A minibinder against a Streptomyces glyoxalase

The target is a glyoxalase from Streptomyces. Its site spans several strands, their adjoining loops and a helix near the C-terminus. The binder has 69 residues, with an N-terminal loop followed by two helices.

Target sequence: MTILKTYARLWTEDLDRALPLLEQLTGAQVDLRLTFHAVELAALGDFLVIAGPADERAKYAHASATVVVDDLDDLRTTLTAAGATVTTPTTAGPTGRFLYARHLDGAEIEYVEWTPELRRRLLGR

Starting binder: NPPNGNYLTYEELTAMIAFLREAIRELEEEIEELEESGGDEEVIEALREQVREIEEYLRELLRQREELQ

A model of the two together, with the target as the first chain:
């Protein structure tokens, strides 16, 4: 398996208020924006910005990054063989399949396999 | 259809809707297999909760796609 993209997560009350500085700093534009339950998500450069009321965005604060891979099942096998704990088992989410895993050193990461359509939009292939 | 500030296009929504429907079918098949084999009721209920969460998002995507038409 291959890591296709790594996003640092950011949390904010107001997506439109947060985006202008990030656009300036990265020199990028938002690639994807979506609403998922009570939060709004925006992908911009290497940032994933999670916006919404404090209680709702707090549900996503346990993980520091979102890492996109080409084969989530192979990723899960590798992580568990290395001693990581799957804290949310594989399920369907807003961009494809995902899981959460806590690494031995304590970092928790969302791992995502995009649908083919979103992979083409976000990577061009 | 013009982009909705980089939201999903009609075609991307259609593909995501199909993906979520397939995910629901797979979970429902797993639930049925566990029920027939006397599986752990706590595991069955967790799978049912996943189906409900995916169904909620699916309804939202259907609404978004309808607005593009």
């Amino acid at each position: 398996m291959t890591i296709l993209k790594t996003y640092a997560r950011l949390w904010t009350e107001d997506l439109d208020r947060a985006l202008p500085l990030l656009e300036q700093l990265t020199g990028a534009q938002v690639d994807l924006r979506l609403t998922f339950h009570a939060v709004e998500l925006a992908a911009l450069g290497d940032f994933l910005v999670i916006a919404g009321p404090a209680d709702e965005r707090a549900k996503y604060a346990h993980a520091s990054a979102t890492v996109v891979v080409d084969d989530l099942d192979d990723l899960r096998t590798t992580l568990t063989a290395a001693g990581a704990t799957v804290t949310t088992p594989t399920t369907a989410g807003p961009t494809g399949r995902f899981l959460y895993a806590r690494h031995l050193d304590g970092a928790e990461i969302e791992y995502v396999e995009w649908t083919p359509e979103l992979r083409r939009r976000l990577l061009g292939r | 259809n013009p982009p909705n500030g980089n939201y999903l296009t009609y075609e991307e929504l259609t593909a995501m809707i199909a993906f979520l429907r397939e995910a629901i079918r797979e979970l429902e098949e797993e639930i049925e297999e566990l029920e027939e084999s006397g599986g752990d009721e706590e595991v069955i209920e967790a799978l049912r909760e996943q189906v409900r969460e995916i169904e909620e998002y699916l309804r939202e995507l259907l609404r978004q796609r309808e607005e593009l038409q």

All structures and binding outcomes here are computational estimates, and none has been measured. Every mutation is in the binder. Each mutant is made from, and compared with, the best design so far, called the template.

1. Q: Would N6G change how the binder is predicted to bind the target? A: Yes, it is predicted to bind more strongly. In the N-terminal loop, N6 rests against target V30 and hydrogen-bonds to its backbone. Glycine gives this up but keeps the main-chain hydrogen bonds to target R33 and R121, while binder P2 and P3 settle against target D31 and R121, respectively. A small, flexible residue may let the loop fit more closely. This mutant becomes the template.

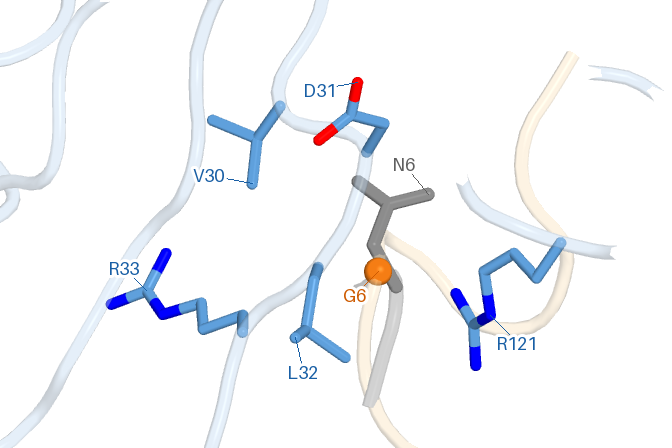
N6G beside target V30, R33 and R121, with the old side chain gray, the new one orange and target residues blue. These views use one predicted model apiece and draw its polar contacts as dashes; the text follows the consensus of the predictions, so the two can differ.

2. Q: Would the L8K, A15R, I54D, E56K mutant be expected to bind better or worse than the template? A: Far worse. In the template, A15 on helix 1 meets target E117 and I54 on helix 2 meets target A92, while binder L8 and E56 only graze the site. The mutant cannot be placed reliably, so its contacts are unknown. Putting charges at three nonpolar positions may disrupt packing, but no single mutation can be blamed.

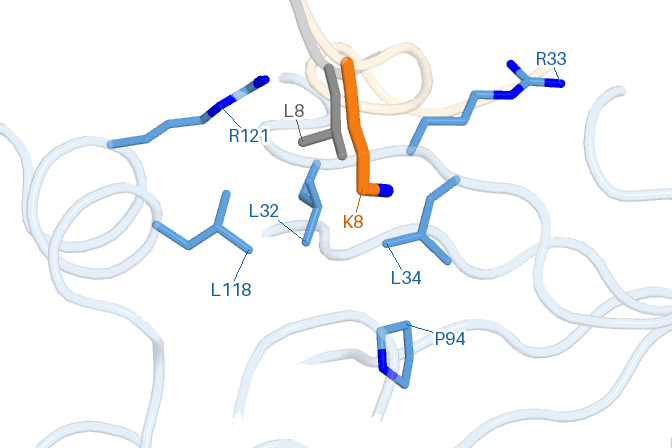
L8K near target L32, R33, L118 and R121, with the mutant laid onto the template's pose.

3. Q: Does L20R represent an improvement in predicted binding? A: No, a large regression. L20, on helix 1, just brushes target A92 and G93. Arginine hydrogen-bonds to the G93 backbone, and binder Y57 gains a bond to the backbone of target T35. However, binder M16 loses target T95 and T115, and binder P3 loses target R121. The long, charged side chain may unsettle the packing nearby.

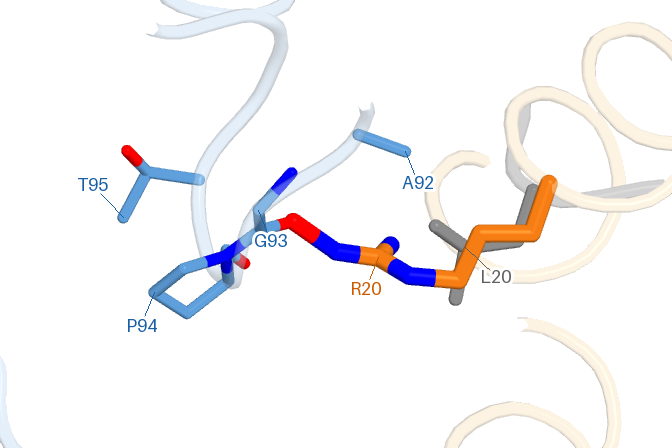
L20R beside target A92, G93, P94 and T95.

4. Q: If the E53Q mutant were built, would it be expected to beat the template? A: Probably not; they would be even. Glutamate and glutamine at this helix 2 position both only skim target H37, so the charge seems to matter little. Binder Q50 loses its hydrogen bond to target T91 at no evident cost.

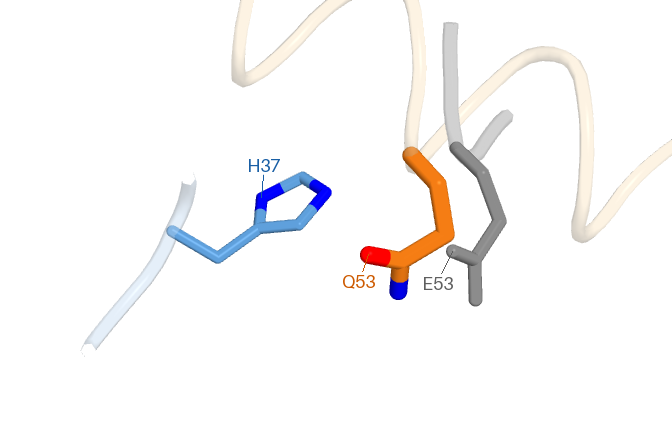
E53Q near target H37.

5. Q: Would E56Q make any difference to predicted binding? A: No, essentially none. E56, on helix 2, lies at the fringe of target H37. The neutral glutamine sits more snugly against that histidine, but the extra contact appears to add little.

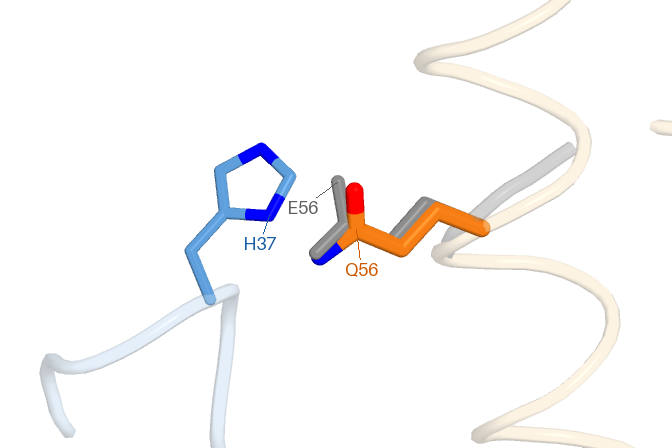
E56Q near target H37.

6. Q: Is the P3S mutant predicted to bind better or worse than the template? A: Neither; about the same. The proline ring in the binder's loop leans on target R121, whereas serine finds no lasting partner. Binder E12 now lies against R121, and binder Q50 hydrogen-bonds to the backbone of target T90, which may offset the loss.

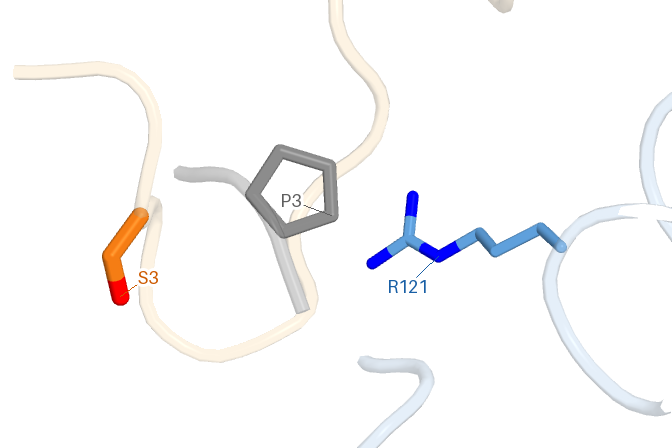
P3S near target R121.

7. Q: Do T9D, A15V, M16K and F19L together improve predicted binding? A: No, they are a large regression. Loop residue T9 hardly reaches target R121, but the other three form the contact face of helix 1. A15 meets target E117, M16 covers target P94, T95 and T115, and F19 spans target A92, G96, R97 and T115. No dependable binding mode emerges for the mutant. Burying lysine against a largely uncharged patch is a plausible cause, though it is not tested alone.

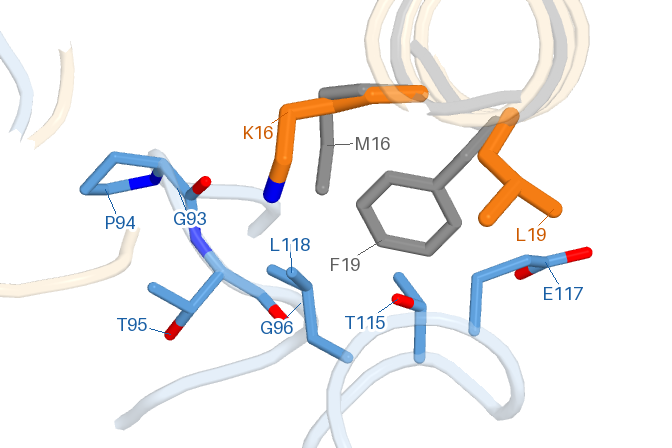
F19L and M16K near target P94, T95, G96 and T115, with the mutant laid onto the template's pose.

8. Q: Would a mutant carrying P2D, G5Q, G6W and Q50T be expected to outdo the template? A: Probably not; it would fall far short. Tryptophan keeps the main-chain bonds of G6 and presses against target V30 and R33, and binder Q5 gains a backbone bond to target R121. But aspartate lacks the contact P2 makes with target D31, binder P3 leaves R121, and threonine loses the hydrogen bond from Q50 to target T91. Crowding in the loop or an acid near D31 could contribute; the effects cannot be separated.

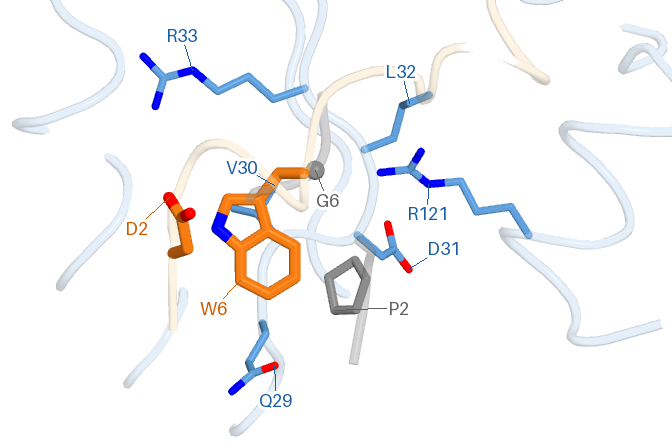
G6W and P2D near target V30, D31, R33 and R121.

9. Q: Would Y7D, M16N, L20W and Q64Y together alter predicted binding? A: Yes, they weaken it, and the binder sits differently. Loop residue Y7 lies along target R33 and hydrogen-bonds to it, while aspartate holds nothing. On helix 1, N16 keeps target T115 but trades P94 and T95 for hydrogen bonds to target E117, and W20 spreads over target A92, G96, R97 and T115. Binder Y64 loses the faint touch of Q64 on target T35. The new contacts apparently do not repay the lost ones.

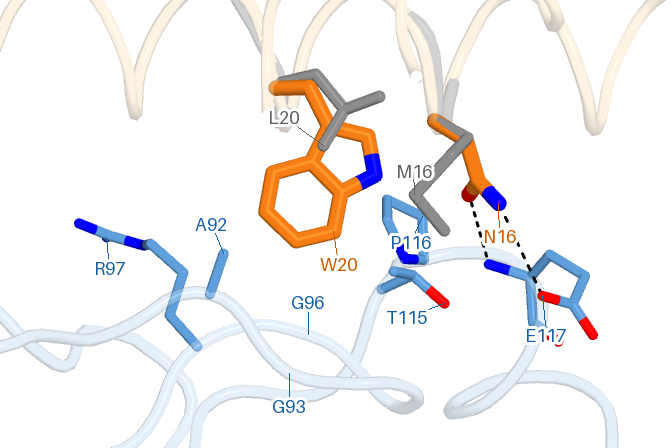
M16N and L20W near target A92, R97, T115 and E117, with the old binder laid onto the new pose.

10. Q: Should G6F bind better or worse than the template, by prediction? A: Far worse. Phenylalanine lies against target V30, D31 and R33 and keeps the main-chain bond to R33, while the bond to target R121 passes to binder G5. Binder E12 gains packing, but P2, P3 and F19 lose their contacts with target D31, R121 and T115, respectively. A large ring here seems to displace the loop, which may also help explain the G6W-containing mutant.

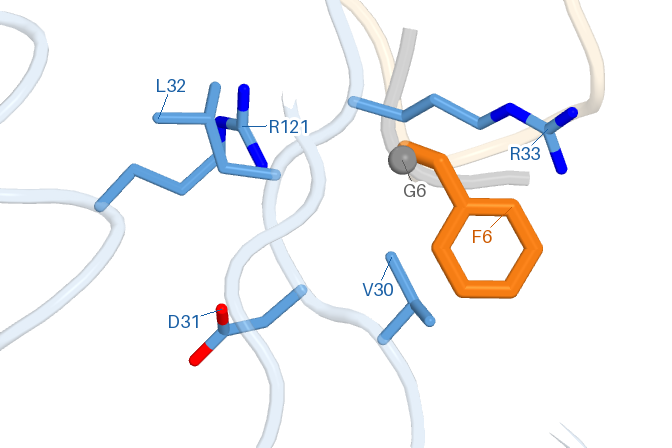
G6F beside target V30, D31, L32 and R33.

11. Q: Is L20H an improvement in predicted binding? A: Yes, an improvement. Where leucine only brushes the target loop, histidine hydrogen-bonds to the backbone of G93. Binder M16 keeps its contacts and adds target L118. Arginine makes a bond to the same backbone yet fares badly, so the advantage may lie in a compact, mostly neutral side chain that leaves its neighbors in place. L20H joins N6G in the template.

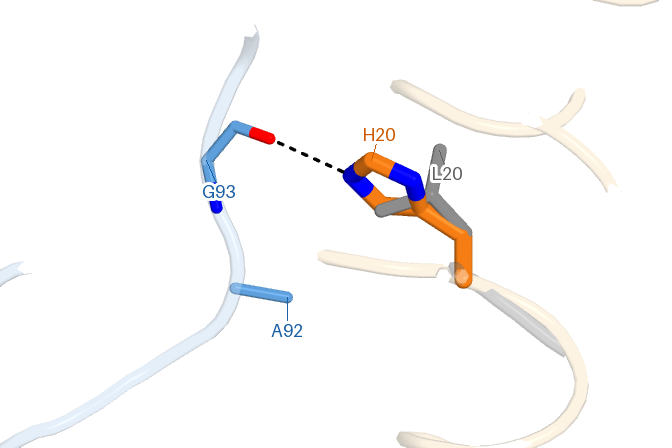
L20H beside target A92 and G93.

12. Q: If built, would the M16L mutant be expected to beat the template? A: Probably not; the two would be level. Leucine keeps methionine's hold on target P94 and T95 but, being shorter, misses T115 and L118. Binder E12 picks up L118 and binder H20 moves against target A92, perhaps compensating.

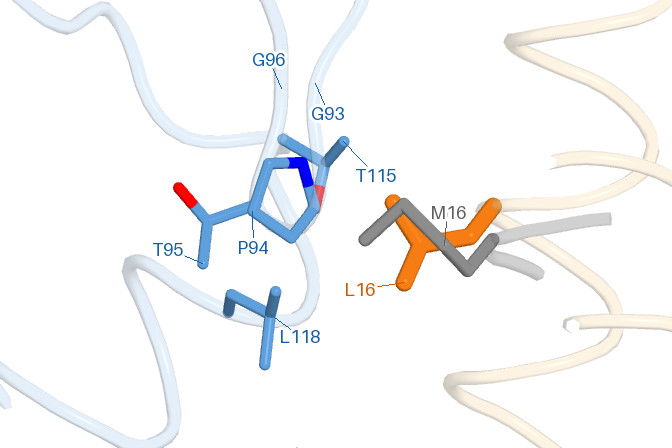
M16L near target P94, T95, T115 and L118.

13. Q: Would M16L, F19I, E56K and E60A together change predicted binding? A: Yes, they strengthen it. On helix 1, L16 covers target P94, T95 and T115, and I19 keeps only target A92 from phenylalanine's broad footprint. On helix 2, K56 loses a faint touch on target H37, and position 60 has no lasting contact before or after. Binder L8 gains target L118, and binder E11 comes against target E117 despite their like charges. Binder H20 loses its bond to target G93, and binder I54 leaves A92. Helix 1 may be seated better, but the contacts do not clearly explain the gain. M16L alone is neutral and the others are not isolated. All four enter the template.

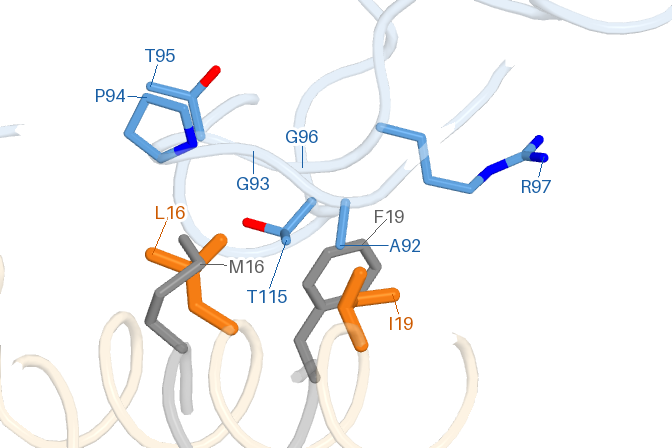
M16L and F19I near target A92, P94, T95 and T115.

14. Q: Would Y7L be expected to bind better or worse than the template? A: Neither; about the same. Leucine still lies along target R33, losing tyrosine's hydrogen bond to it but gaining a main-chain bond to target R121. Binder E11 loses both its salt bridge to target R120 and its like-charge contact with target E117. Nonpolar contact with the arginine's stem may be enough at position 7.

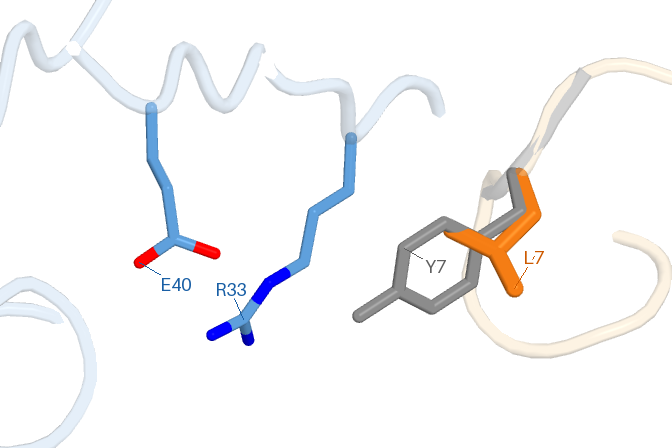
Y7L near target R33 and E40.

15. Q: Does A15V improve predicted binding? A: No; it is neither better nor worse. Like alanine, valine on helix 1 nestles against target T115 and E117, so there seems to be room for a little more bulk. Binder E11 loses its salt bridge to target R120, and binder E12 leaves E117, without evident cost.

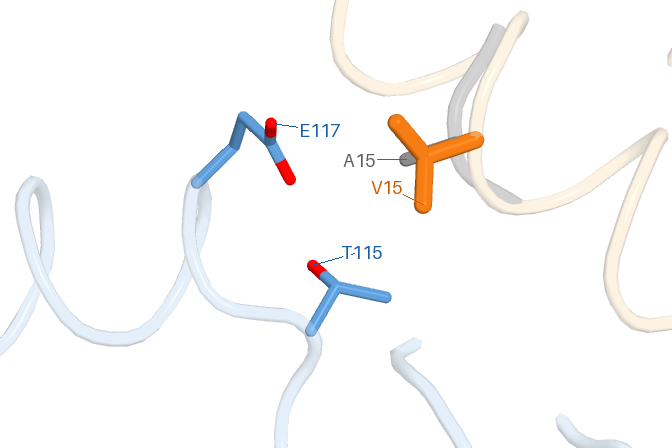
A15V beside target T115 and E117.

16. Q: Would the L8N, E12Y, I19Y, Y57L mutant be expected to surpass the template? A: Probably not; it would fall far short. In the template, L8 contacts target L118, E12 forms a salt bridge with target R121, I19 meets target A92, and Y57 lies against target F36 and P94. The mutant's position on the target is too uncertain to read contacts from. Changing the loop and both helices at once may remove too much support, but the individual costs are unknown.

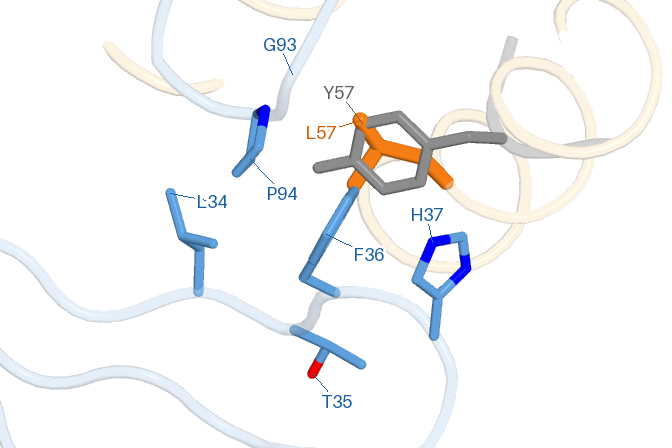
Y57L near target F36, H37 and P94.

17. Q: Would Y57F leave predicted binding any different? A: No, essentially no different. Phenylalanine on helix 2 sits against target F36 and P94 just as tyrosine does. The ring appears to supply the contact with these nonpolar residues, and the hydroxyl seems dispensable.

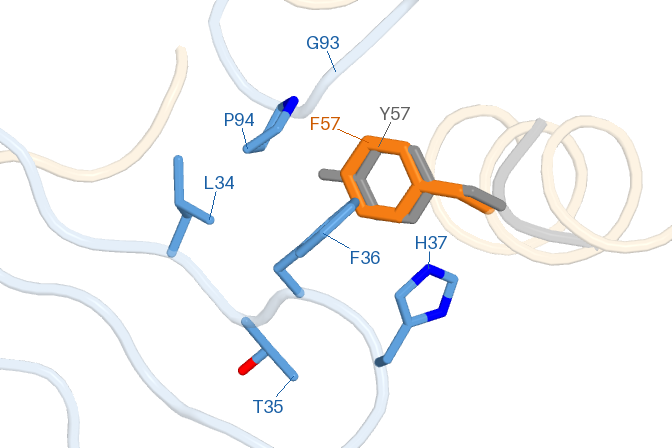
Y57F near target F36 and P94.

18. Q: Is E11V predicted to bind better or worse than the template? A: Neither; about the same. E11, on helix 1, forms a salt bridge with target R120 but also sits close to the acidic target E117. Valine keeps the packing against E117 and drops both charge interactions, which may roughly cancel.

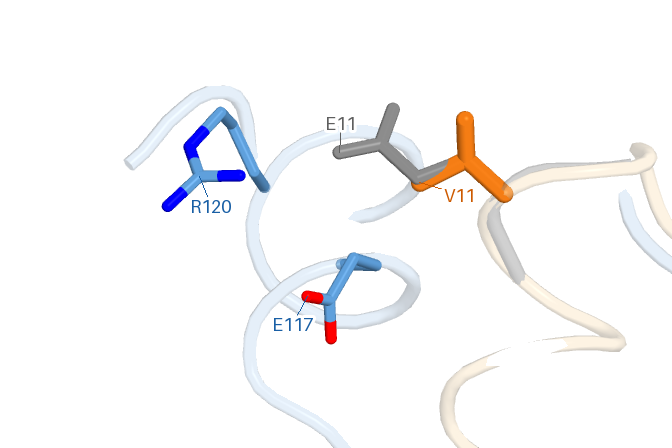
E11V near target E117 and R120.

19. Q: Does G6A represent a gain in predicted binding? A: No; it is neither a gain nor a loss. Alanine keeps the main-chain bond to target R33 and adds contact with target V30, D31 and L32, while binder G5 gains a backbone bond to target R121. In exchange, binder Y7 loses its hydrogen bond to R33, and binder L8 and A15 leave target L118 and E117, respectively. A methyl group seems to fit where an aromatic ring does not.

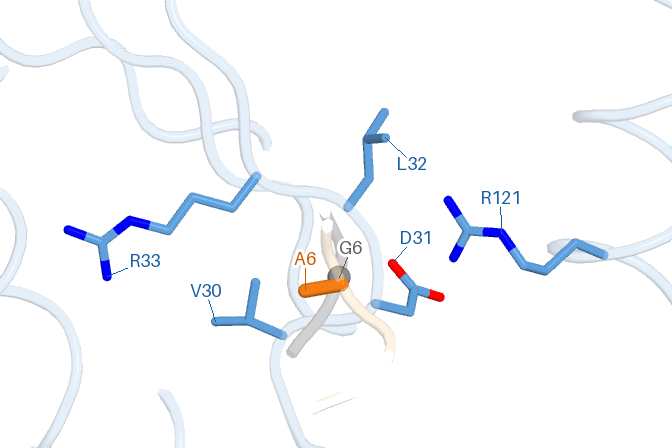
G6A beside target V30, D31, L32 and R33.

The best design overall is mutant 13, which carries N6G, M16L, F19I, L20H, E56K and E60A. It is predicted to bind far better than the starting binder, and its interface is modelled with confidence.

Final binder: NPPNGGYLTYEELTALIAIHREAIRELEEEIEELEESGGDEEVIEALREQVREIEKYLRALLRQREELQ

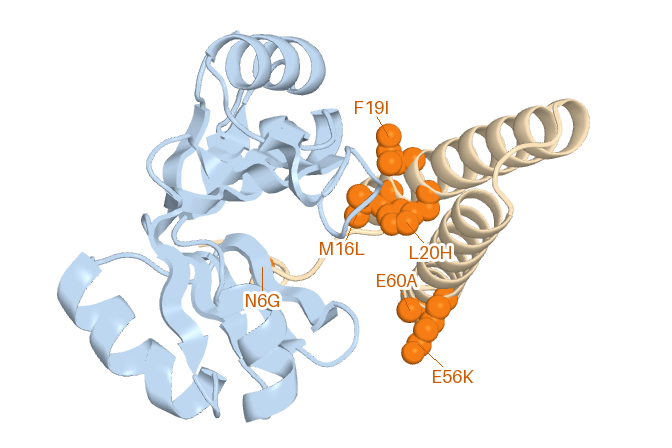
The final complex, with the target pale blue, the binder pale orange and the side chains that differ from the start as orange spheres.

Along the target strand around R33, the predictions favor a closely fitting binder loop. Position 6 bonds to the R33 backbone and does best with glycine or alanine. Position 7 covers the R33 side chain equally well with tyrosine or leucine, and L8 offers nonpolar contact to target L118.

On helix 1, they favor alanine or valine at position 15 against target T115 and E117, and methionine or leucine at 16 over target P94 and T95. Isoleucine at 19 and histidine at 20 suit the target loop at A92 and G93. Binder E12 pairs with target R121, though its contribution is never isolated. On helix 2, either tyrosine or phenylalanine at 57 serves against target F36 and P94, while binder positions 3, 11, 53 and 56 tolerate the single changes tried.

The predictions argue against a large aromatic at position 6 and arginine at 20. Less certainly, because the evidence comes from combined mutations, they disfavor charged or polar replacements at 7, 8, 15, 16 and 54. An added hydrogen bond or a larger contact does not by itself improve predicted binding, particularly when neighboring packing is lost.